The starting design was an antibody Fv that sat against a helix of the YlxR domain-containing protein from Pseudoramibacter alactolyticus and the loop leading into that helix.

Target sequence: MMKKIPMRTCIACKEKQPKKDLIRIVYNETEGLTYDLTGKKNGRGAYICRNLQCLDKLKKETLQSALKQSISNEAFDQLIVALRKEIQPM

Starting design: VH: QVQLQESGPGLVKPSETLSLTCTVSGGSIDNLFFTWIRQPPGKGLEWIGYIFSGEITSYNPSLKSRVTISVDTSKSQFSLKLSSVTAADTAVYYCATTSSGAFLPKKRKEVWGHGTTVTVSS VL: DIQMTQSPSSVSASVGDRVTITCRASQGIVDSLAWYQQKPGKAPKLLIYAADTLQSGVPSRFSGSGSGTDFTLTISSLQPEDFATYYCQQRFDSPHTFGQGTKVEIK

Predicted complex (target, then binder):
């Protein structure tokens, strides 16, 4: 059985990328809005490129549509700050 | 445990910049939403805006062109600057902080300062 | 902007009365609603957040309910210290608008 490289579309730039080059964003009732480095967190996932250009383009409304979940601006801002730290560890 | 104290001039002349500072004591300032709210005499509350993590701001569109909120982590302070003031900016100004333990708050702590009166008058 | 409409604007009540204050959002805010109590000359005090979650230290006679656009604050048995002005606030989208307030007065 041939092993395929899983591909996903970045919600910001709309380009397909290897899943390993993307960060999964998820919503579930236990954790709320969060990102998932393991792929194991429950819930509908959306993917974004692992770079600041795509993160800076991401709008709350785009993420709401991708997750089919209403998102407050505070939750969105917390996610954006957490993702910036993940992309630019210092 | 966290405590907030507003400071700044009580009287500001029209067309000048209102500048207020909120000093945070008794706890960490990490992962807090720093918010300014005002209340004109005899009127309701108006949200001005917040800054989160020293990076992300959100401002009331009615004030957006005139307002700046910033943080000085070394002094445990955050500030409000409101430019080009008029008599309509006369109010009690409050600072407040909000924290949560997760991306969605399961437990929220909110602290308010005591308020400081700013009068805009010639 | 999401507009918040409180009802009533004021209520006259006696100690022991059940008081109900409503707040309506002009669009859905899920459960991103807070209730505040304000006494003259004092900062607002958070009573309830996330529509129905009681803030630590707030008496259990206060309760909140609702989701979407229609929200209610209930004081099950009014006490002398509860005479104040009450505000709702939505925290879903900027600006985080407040209702116009409801004054609870002694009858």
């Amino acid at each position: 059985m041939m092993k395929k490289i899983p591909m996903r579309t970045c919600i910001a730039c709309k380009e397909k990328q290897p899943k390993k080059d993307l960060i999964r964003i998820v919503y579930n009732e236990t954790e709320g809005l969060t990102y998932d480095l393991t792929g194991k967190k429950n819930g509908r996932g959306a993917y974004i490129c692992r770079n600041l250009q795509c993160l800076d383009k991401l709008k709350k409304e785009t993420l709401q549509s991708a997750l089919k979940q209403s998102i407050s601006n505070e939750a969105f801002d917390q996610l954006i700050v957490a993702l910036r730290k993940e992309i630019q560890p210092m | 445990q966290v405590q907030l104290q507003e400071s700044g001039p009580g009287l500001v002349k029209p067309s000048e910049t209102l500048s207020l500072t909120c000093t945070v004591s008794g706890g960490s300032i990490d992962n807090l939403f720093f918010t300014w709210i005002r209340q004109p005499p005899g009127k309701g509350l108006e949200w001005i805006g917040y800054i989160f993590s020293g990076e992300i701001t959100s401002y009331n569109p009615s004030l957006k062109s005139r307002v700046t909120i910033s943080v000085d982590t070394s002094k445990s302070q955050f500030s409000l600057k409101l430019s080009s003031v008029t008599a309509a900016d006369t109010a009690v100004y409050y600072c407040a902080t909000t924290s949560s333990g997760a991306f969605l708050p399961k437990k929220r702590k909110e602290v308010w300062g005591h308020g400081t009166t700013v009068t805009v008058s010639s | 902007d999401i507009q918040m409409t409180q009802s009533p604007s004021s209520v006259s009540a006696s100690v022991g009365d059940r008081v109900t204050i409503t707040c309506r959002a002009s669009q859905g805010i899920v459960d991103s609603l807070a209730w505040y109590q304000q006494k003259p000359g004092k900062a607002p005090k958070l009573l309830i957040y996330a529509a129905d979650t009681l803030q630590s230290g707030v008496p259990s006679r206060f309760s909140g309910s609702g989701s979407g656009t229609d929200f209610t604050l209930t004081i099950s048995s009014l006490q002398p210290e509860d005479f104040a002005t009450y505000y709702c606030q939505q925290r879903f989208d900027s600006p985080h608008t407040f209702g116009q307030g409801t004054k609870v007065e002694i009858k």

All structures here were modeled, so every effect on binding is a prediction rather than a measurement. Numbering is sequential along each chain; antibody residues are marked VH or VL, and unmarked residues are the target's.

VH Phe33, VH Tyr50, VH Phe52 and VH Ile56 covered the helix face from Glu74 to Val81, while VL Phe92 lay along the loop at Ser70 to Ser72. Both chains hydrogen-bonded to Asn73. Salt bridges joined VH Arg108 to Glu74 and VL Asp93 to Lys60.

The first variant changed VL serine 32 to glutamate and VL phenylalanine 92 to leucine, and predicted binding was stronger. In CDR-L1, the longer glutamate rested against Ser72, which serine had only grazed. In CDR-L3, leucine covered less of the target loop, but its backbone kept a hydrogen bond to Asn73 and added one to Lys60. Both mutations were carried forward.

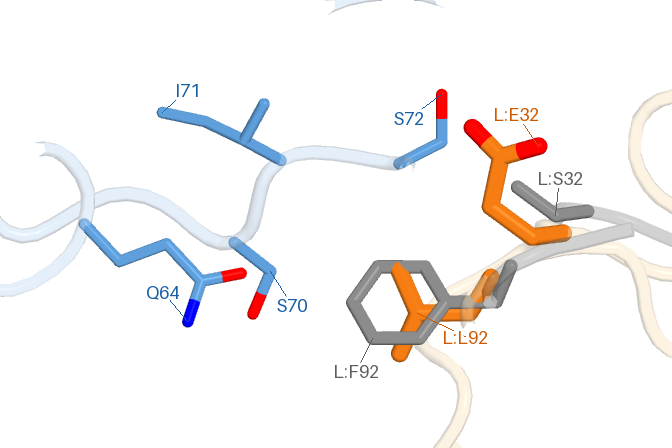
VL phenylalanine 92 to leucine and VL serine 32 to glutamate near Ser70, Ile71 and Ser72, with old side chains gray, new ones orange and target residues blue. Throughout, dashed lines are the polar contacts of just the one model drawn; the discussion ignores those that don't recur across predictions.

Mutating VH phenylalanine 103 to glycine and VL valine 30 to serine had a positive predicted effect. The CDR-H3 ring had by now been only brushing Glu31 and Leu33. Glycine made a backbone hydrogen bond to Tyr27, and VH Leu104 settled against Glu29 and Glu31, perhaps through added flexibility. VL position 30 stayed at the edge of Ser70. Both mutations were kept.

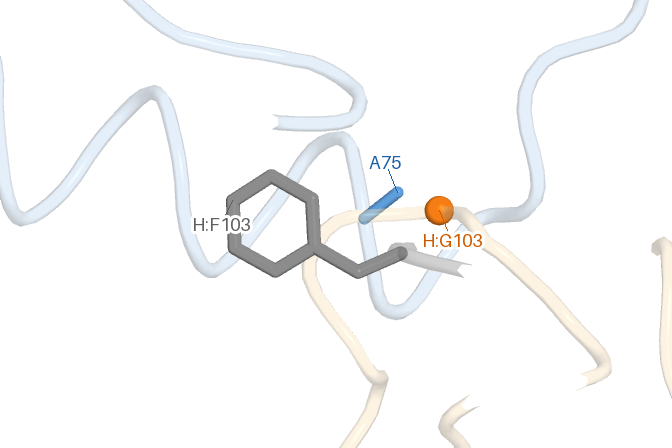
VH phenylalanine 103 to glycine near Ala75, with the old binder laid onto the new pose.

VH serine 100 to arginine with VL arginine 91 to tyrosine was disfavored by the calculation. The new arginine formed a salt bridge to Glu74 as the VL bridge disappeared, and serine's hydrogen bond to Gln78 gave way to packing. Tyrosine hardly reached Ser72 and Asn73. This exchange does not clearly explain the result.

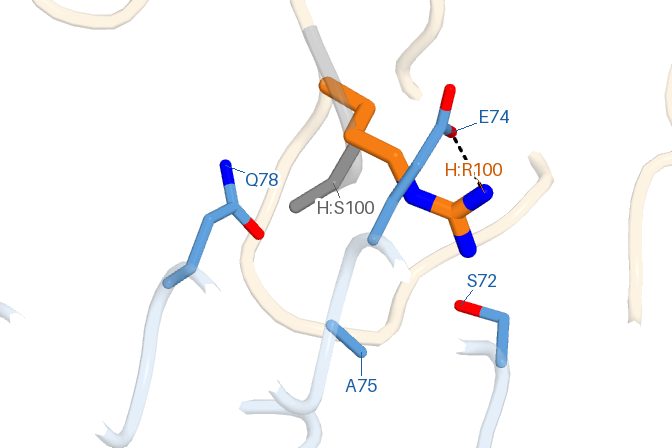
VH serine 100 to arginine beside Glu74 and Gln78.

With VH isoleucine 56 to leucine and VH leucine 104 to isoleucine, predicted binding was much weaker. VH position 56 lost Ile80, and VH position 104 lost its packing against Tyr27, Glu29, Glu31 and Gly32. These side chains are isomers, so the position of the branch probably mattered.

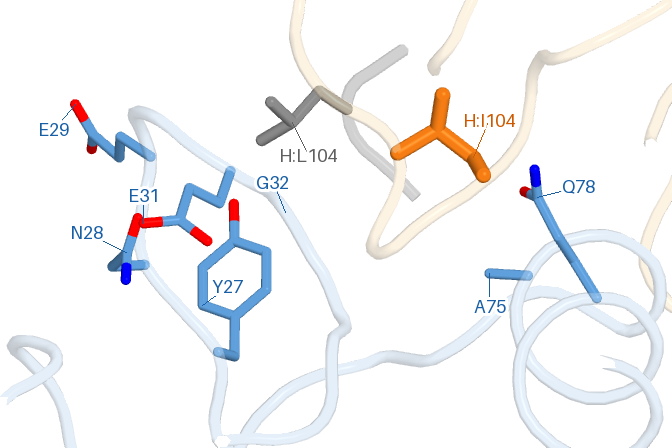
VH leucine 104 to isoleucine near Tyr27, Glu29, Glu31 and Gly32.

Changing VL leucine 92 to tyrosine and VL aspartate 93 to valine had a strongly negative predicted effect. Tyrosine reached Gln64 but gave up Ser72 and the backbone bond to Asn73. Valine, being uncharged, could not maintain the salt bridge to Lys60.

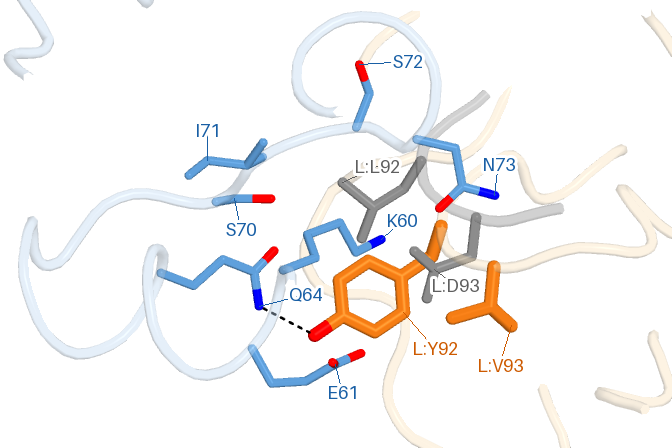
VL leucine 92 to tyrosine and VL aspartate 93 to valine near Lys60, Gln64 and Asn73.

VH arginine 108 to glycine, paired with VL serine 94 to asparagine, was strongly disfavored by the calculation. Glycine removed a salt bridge to Glu74, and asparagine lay against Asn73 without serine's hydrogen bonds. Adjacent target residues thus lost polar partners together, and either loss could have been responsible.

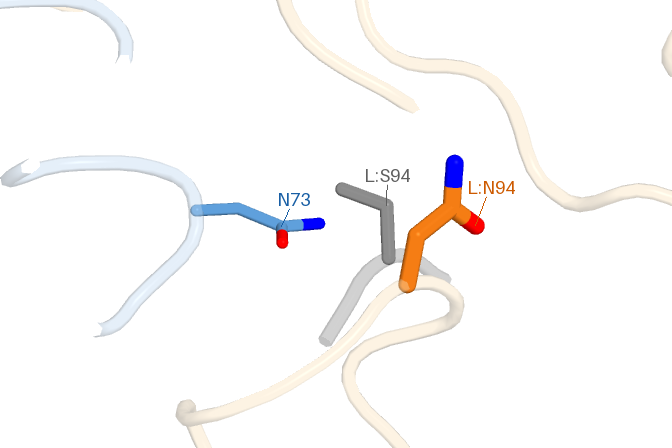
VL serine 94 to asparagine beside Asn73.

VH serine 58 to asparagine and VH serine 100 to alanine left predicted binding about the same. Asparagine only skimmed Asn73 and Asp77. Alanine packed against Gln78 in place of serine's hydrogen bond, suggesting that bond was dispensable. Neither mutation was kept.

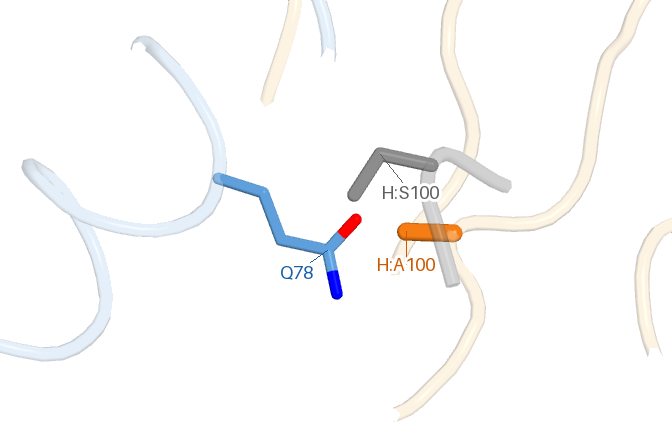
VH serine 100 to alanine beside Gln78, with the old binder laid onto the new pose.

After VH leucine 104 to glycine and VL glutamate 32 to aspartate, predicted binding was weaker. Glycine made a backbone hydrogen bond with Glu31, which may have been poor compensation for leucine's broad packing between Tyr27 and Gly32. Aspartate, like the glutamate in the best design so far, scarcely met Ser72.

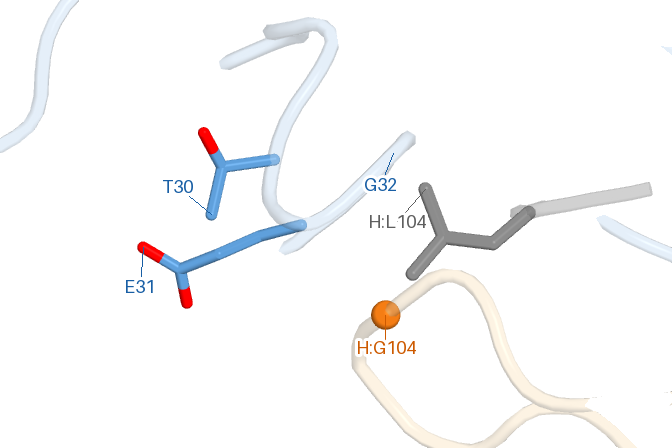
VH leucine 104 to glycine near Thr30, Glu31 and Gly32, with the old binder laid onto the new pose.

For VH glycine 103 to asparagine with VL aspartate 93 to tryptophan, the predicted effect was strongly negative. Asparagine gained hydrogen bonds to the backbones of Leu33, Ser70 and Ser72, although its CDR-H3 neighbors lost contacts. Tryptophan leaned on Ser70 and abandoned the Lys60 salt bridge. The new bonds apparently could not offset these losses.

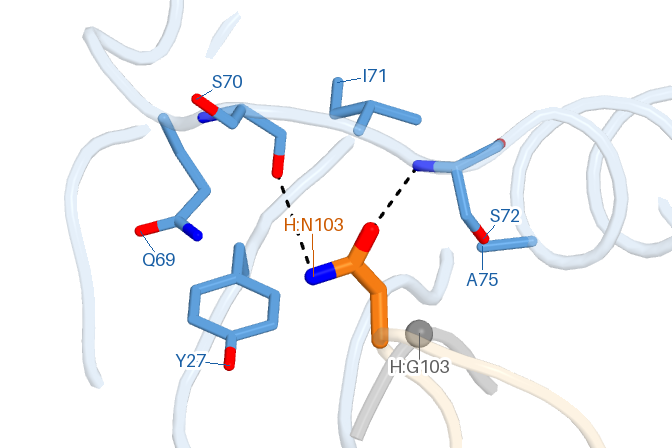
VH glycine 103 to asparagine among Tyr27, Ser70, Ile71 and Ser72.

VH phenylalanine 33 to aspartate and VH tyrosine 50 to glycine made predicted binding much weaker. Both rings had packed against Glu74, and tyrosine had hydrogen-bonded to Asn73 and Asp77. Their replacements made almost no contact, and the pose shifted, drawing VH Phe52 off Asp77 and Val81. The rings probably helped seat the antibody on the helix.

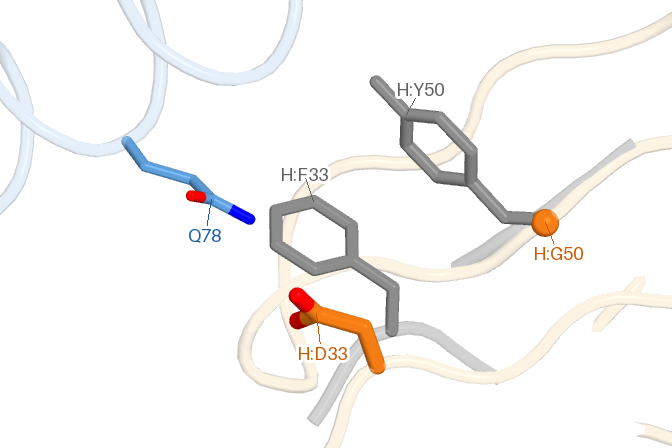
VH tyrosine 50 to glycine and VH phenylalanine 33 to aspartate near Gln78, with the old binder laid onto the new pose.

The variant with VH phenylalanine 33 to serine and VH serine 100 to methionine was strongly disfavored by the calculation. Both positions lost their packing against Glu74, and methionine only grazed Gln78. A small serine likely could not fill the space the ring had occupied.

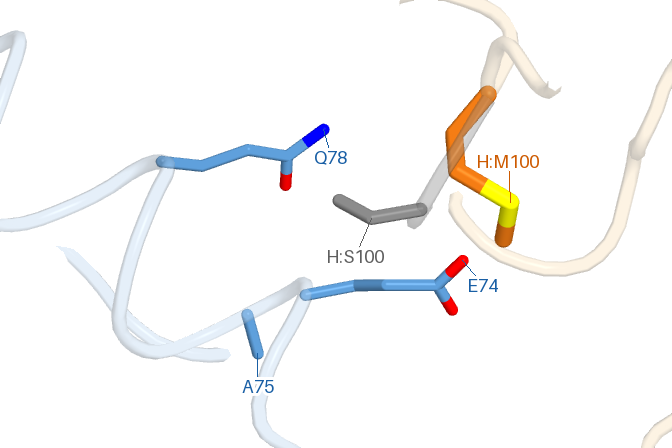
VH serine 100 to methionine near Glu74, Ala75 and Gln78.

VH serine 58 to arginine with VH alanine 102 to leucine was favored by the calculation. In CDR-H2, where serine had hardly reached the target, arginine hydrogen-bonded to Asn73 and formed a salt bridge with Asp77. Leucine traded alanine's backbone bond to Leu33 for packing against Thr34, Tyr35, Gln78 and Leu79, spanning strand and helix. Charge pairing and nonpolar burial may both have helped, and this became the best design so far.

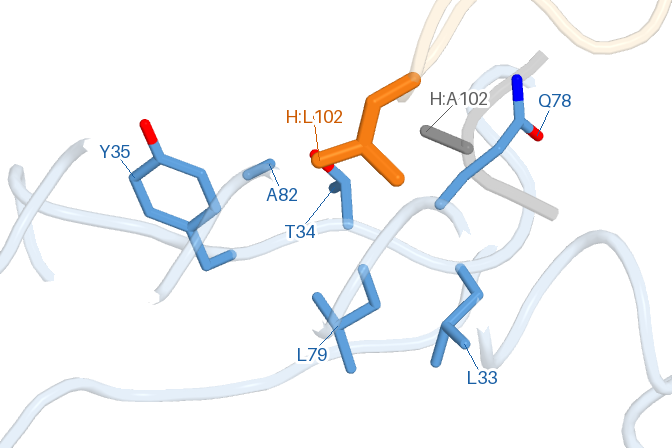
VH alanine 102 to leucine among Thr34, Tyr35, Gln78 and Leu79, with the old binder laid onto the new pose.

Mutating VH proline 105 to threonine and VL arginine 91 to tyrosine gave weaker predicted binding. Threonine touched Gly32 where proline had touched Glu31, and tyrosine again lost the Glu74 salt bridge. A less rigid CDR-H3 or a poorly accommodated ring could account for this.

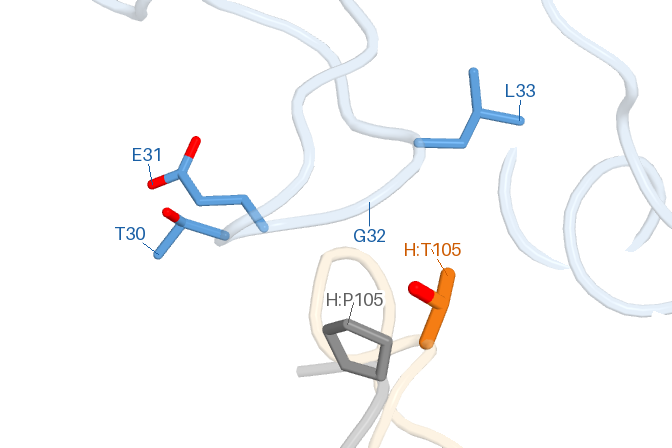
VH proline 105 to threonine beside Glu31 and Gly32.

VH phenylalanine 52 to aspartate and VL serine 94 to leucine had a strongly negative predicted effect. The variant could not be placed reliably, so its contacts are unknown. Phenylalanine had covered Asp77, Gln78 and Val81, where aspartate might meet charge repulsion, and leucine lacks the hydroxyl that serine had offered Asn73.

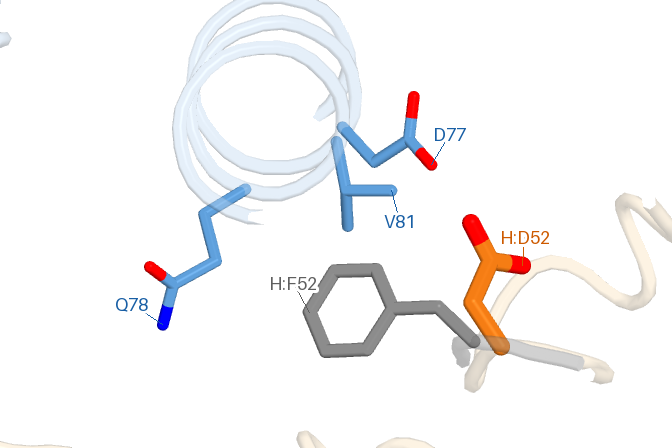
VH phenylalanine 52 to aspartate near Asp77, Gln78 and Val81, with the variant laid onto the earlier design's pose.

With VH arginine 58 to tyrosine and VL aspartate 93 to valine, predicted binding was weaker. Tyrosine still lay against Asn73 and Asp77 but lacked arginine's hydrogen bond and salt bridge, while valine lost the bridge to Lys60. Packing alone seemed unable to replace these charge pairs.

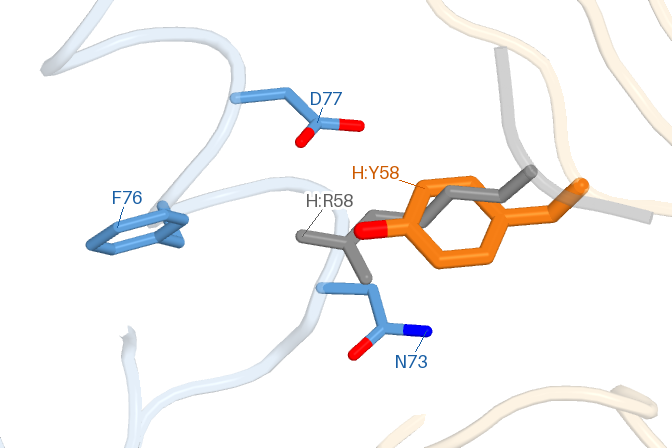
VH arginine 58 to tyrosine near Asn73, Phe76 and Asp77.

VH serine 100 to alanine with VL arginine 91 to leucine was roughly neutral in the calculation and was not kept. Alanine again exchanged a hydrogen bond to Gln78 for packing. Leucine gave up the Glu74 salt bridge, so losing that bridge probably does not by itself explain the variants with tyrosine there.

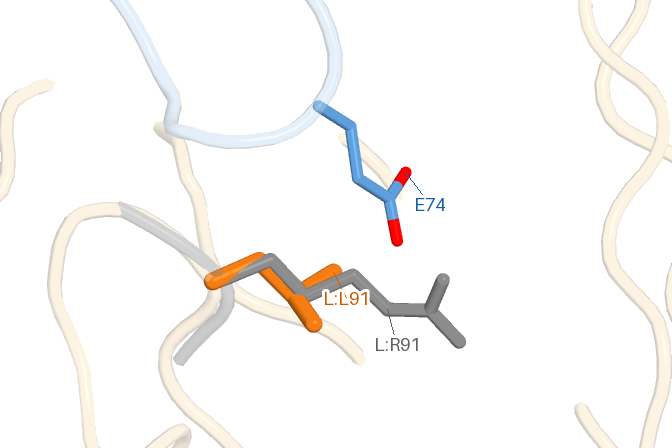
VL arginine 91 to leucine beside Glu74.

Changing VH phenylalanine 33 to tyrosine and VH serine 53 to valine had a negative predicted effect. Tyrosine added a hydrogen bond to the Glu74 backbone but lost Gln78. Valine, although more hydrophobic than serine, made less contact with Val81, suggesting a poorer fit.

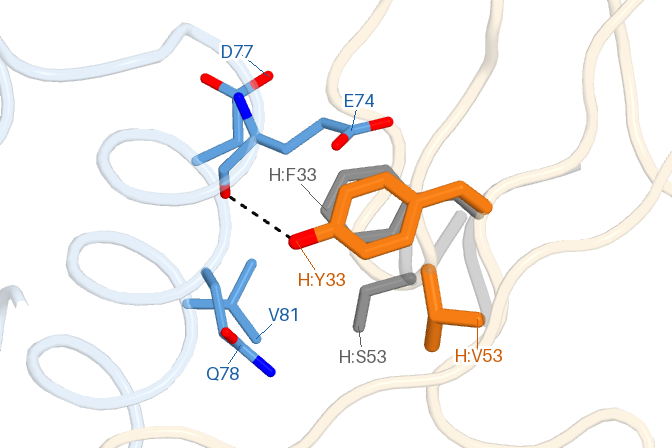
VH phenylalanine 33 to tyrosine and VH serine 53 to valine near Glu74, Gln78 and Val81.

The best design overall carried VH Arg58, VH Leu102, VH Gly103, VL Ser30, VL Glu32 and VL Leu92. Its predicted binding was much stronger than the starting design's, and its interface was modeled with confidence.

Final design: VH: QVQLQESGPGLVKPSETLSLTCTVSGGSIDNLFFTWIRQPPGKGLEWIGYIFSGEITRYNPSLKSRVTISVDTSKSQFSLKLSSVTAADTAVYYCATTSSGLGLPKKRKEVWGHGTTVTVSS VL: DIQMTQSPSSVSASVGDRVTITCRASQGISDELAWYQQKPGKAPKLLIYAADTLQSGVPSRFSGSGSGTDFTLTISSLQPEDFATYYCQQRLDSPHTFGQGTKVEIK

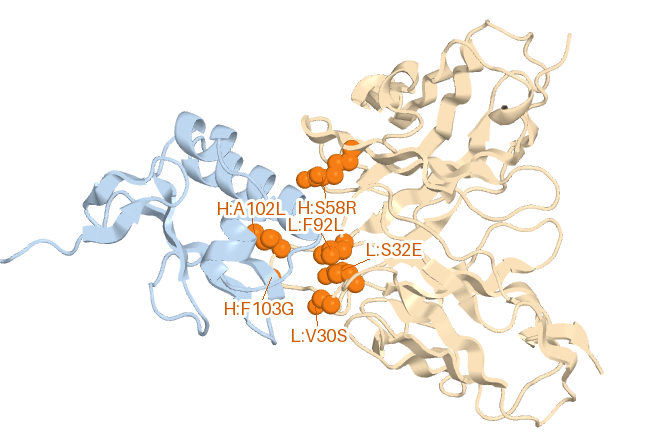
The final complex, with the target pale blue, the binder pale orange and side chains that differ from the start as orange spheres.

Because mutations came in pairs, the preferences of single positions remain inferences. The predictions favor aromatic side chains at VH 33, 50 and 52, with VH Ile56, over the helix from Glu74 to Val81. Around that core they favor complementary charges: VH Arg108 for Glu74, VH Arg58 for Asp77 and VL Asp93 for Lys60. Asn73 is served by hydrogen bonds from VL Ser94, VL His96 and the VL Leu92 backbone. In CDR-H3, the favored arrangement is leucine at VH 102 against strand and helix, followed by glycine and leucine, whereas VH 100 and VL 91 tolerated alanine and leucine, respectively.

The predictions argue against stripping the central rings, placing aspartate against the acidic helix face, putting a hydrophobic residue opposite Lys60, or introducing long side chains at VH 100 and tyrosine at VL 91.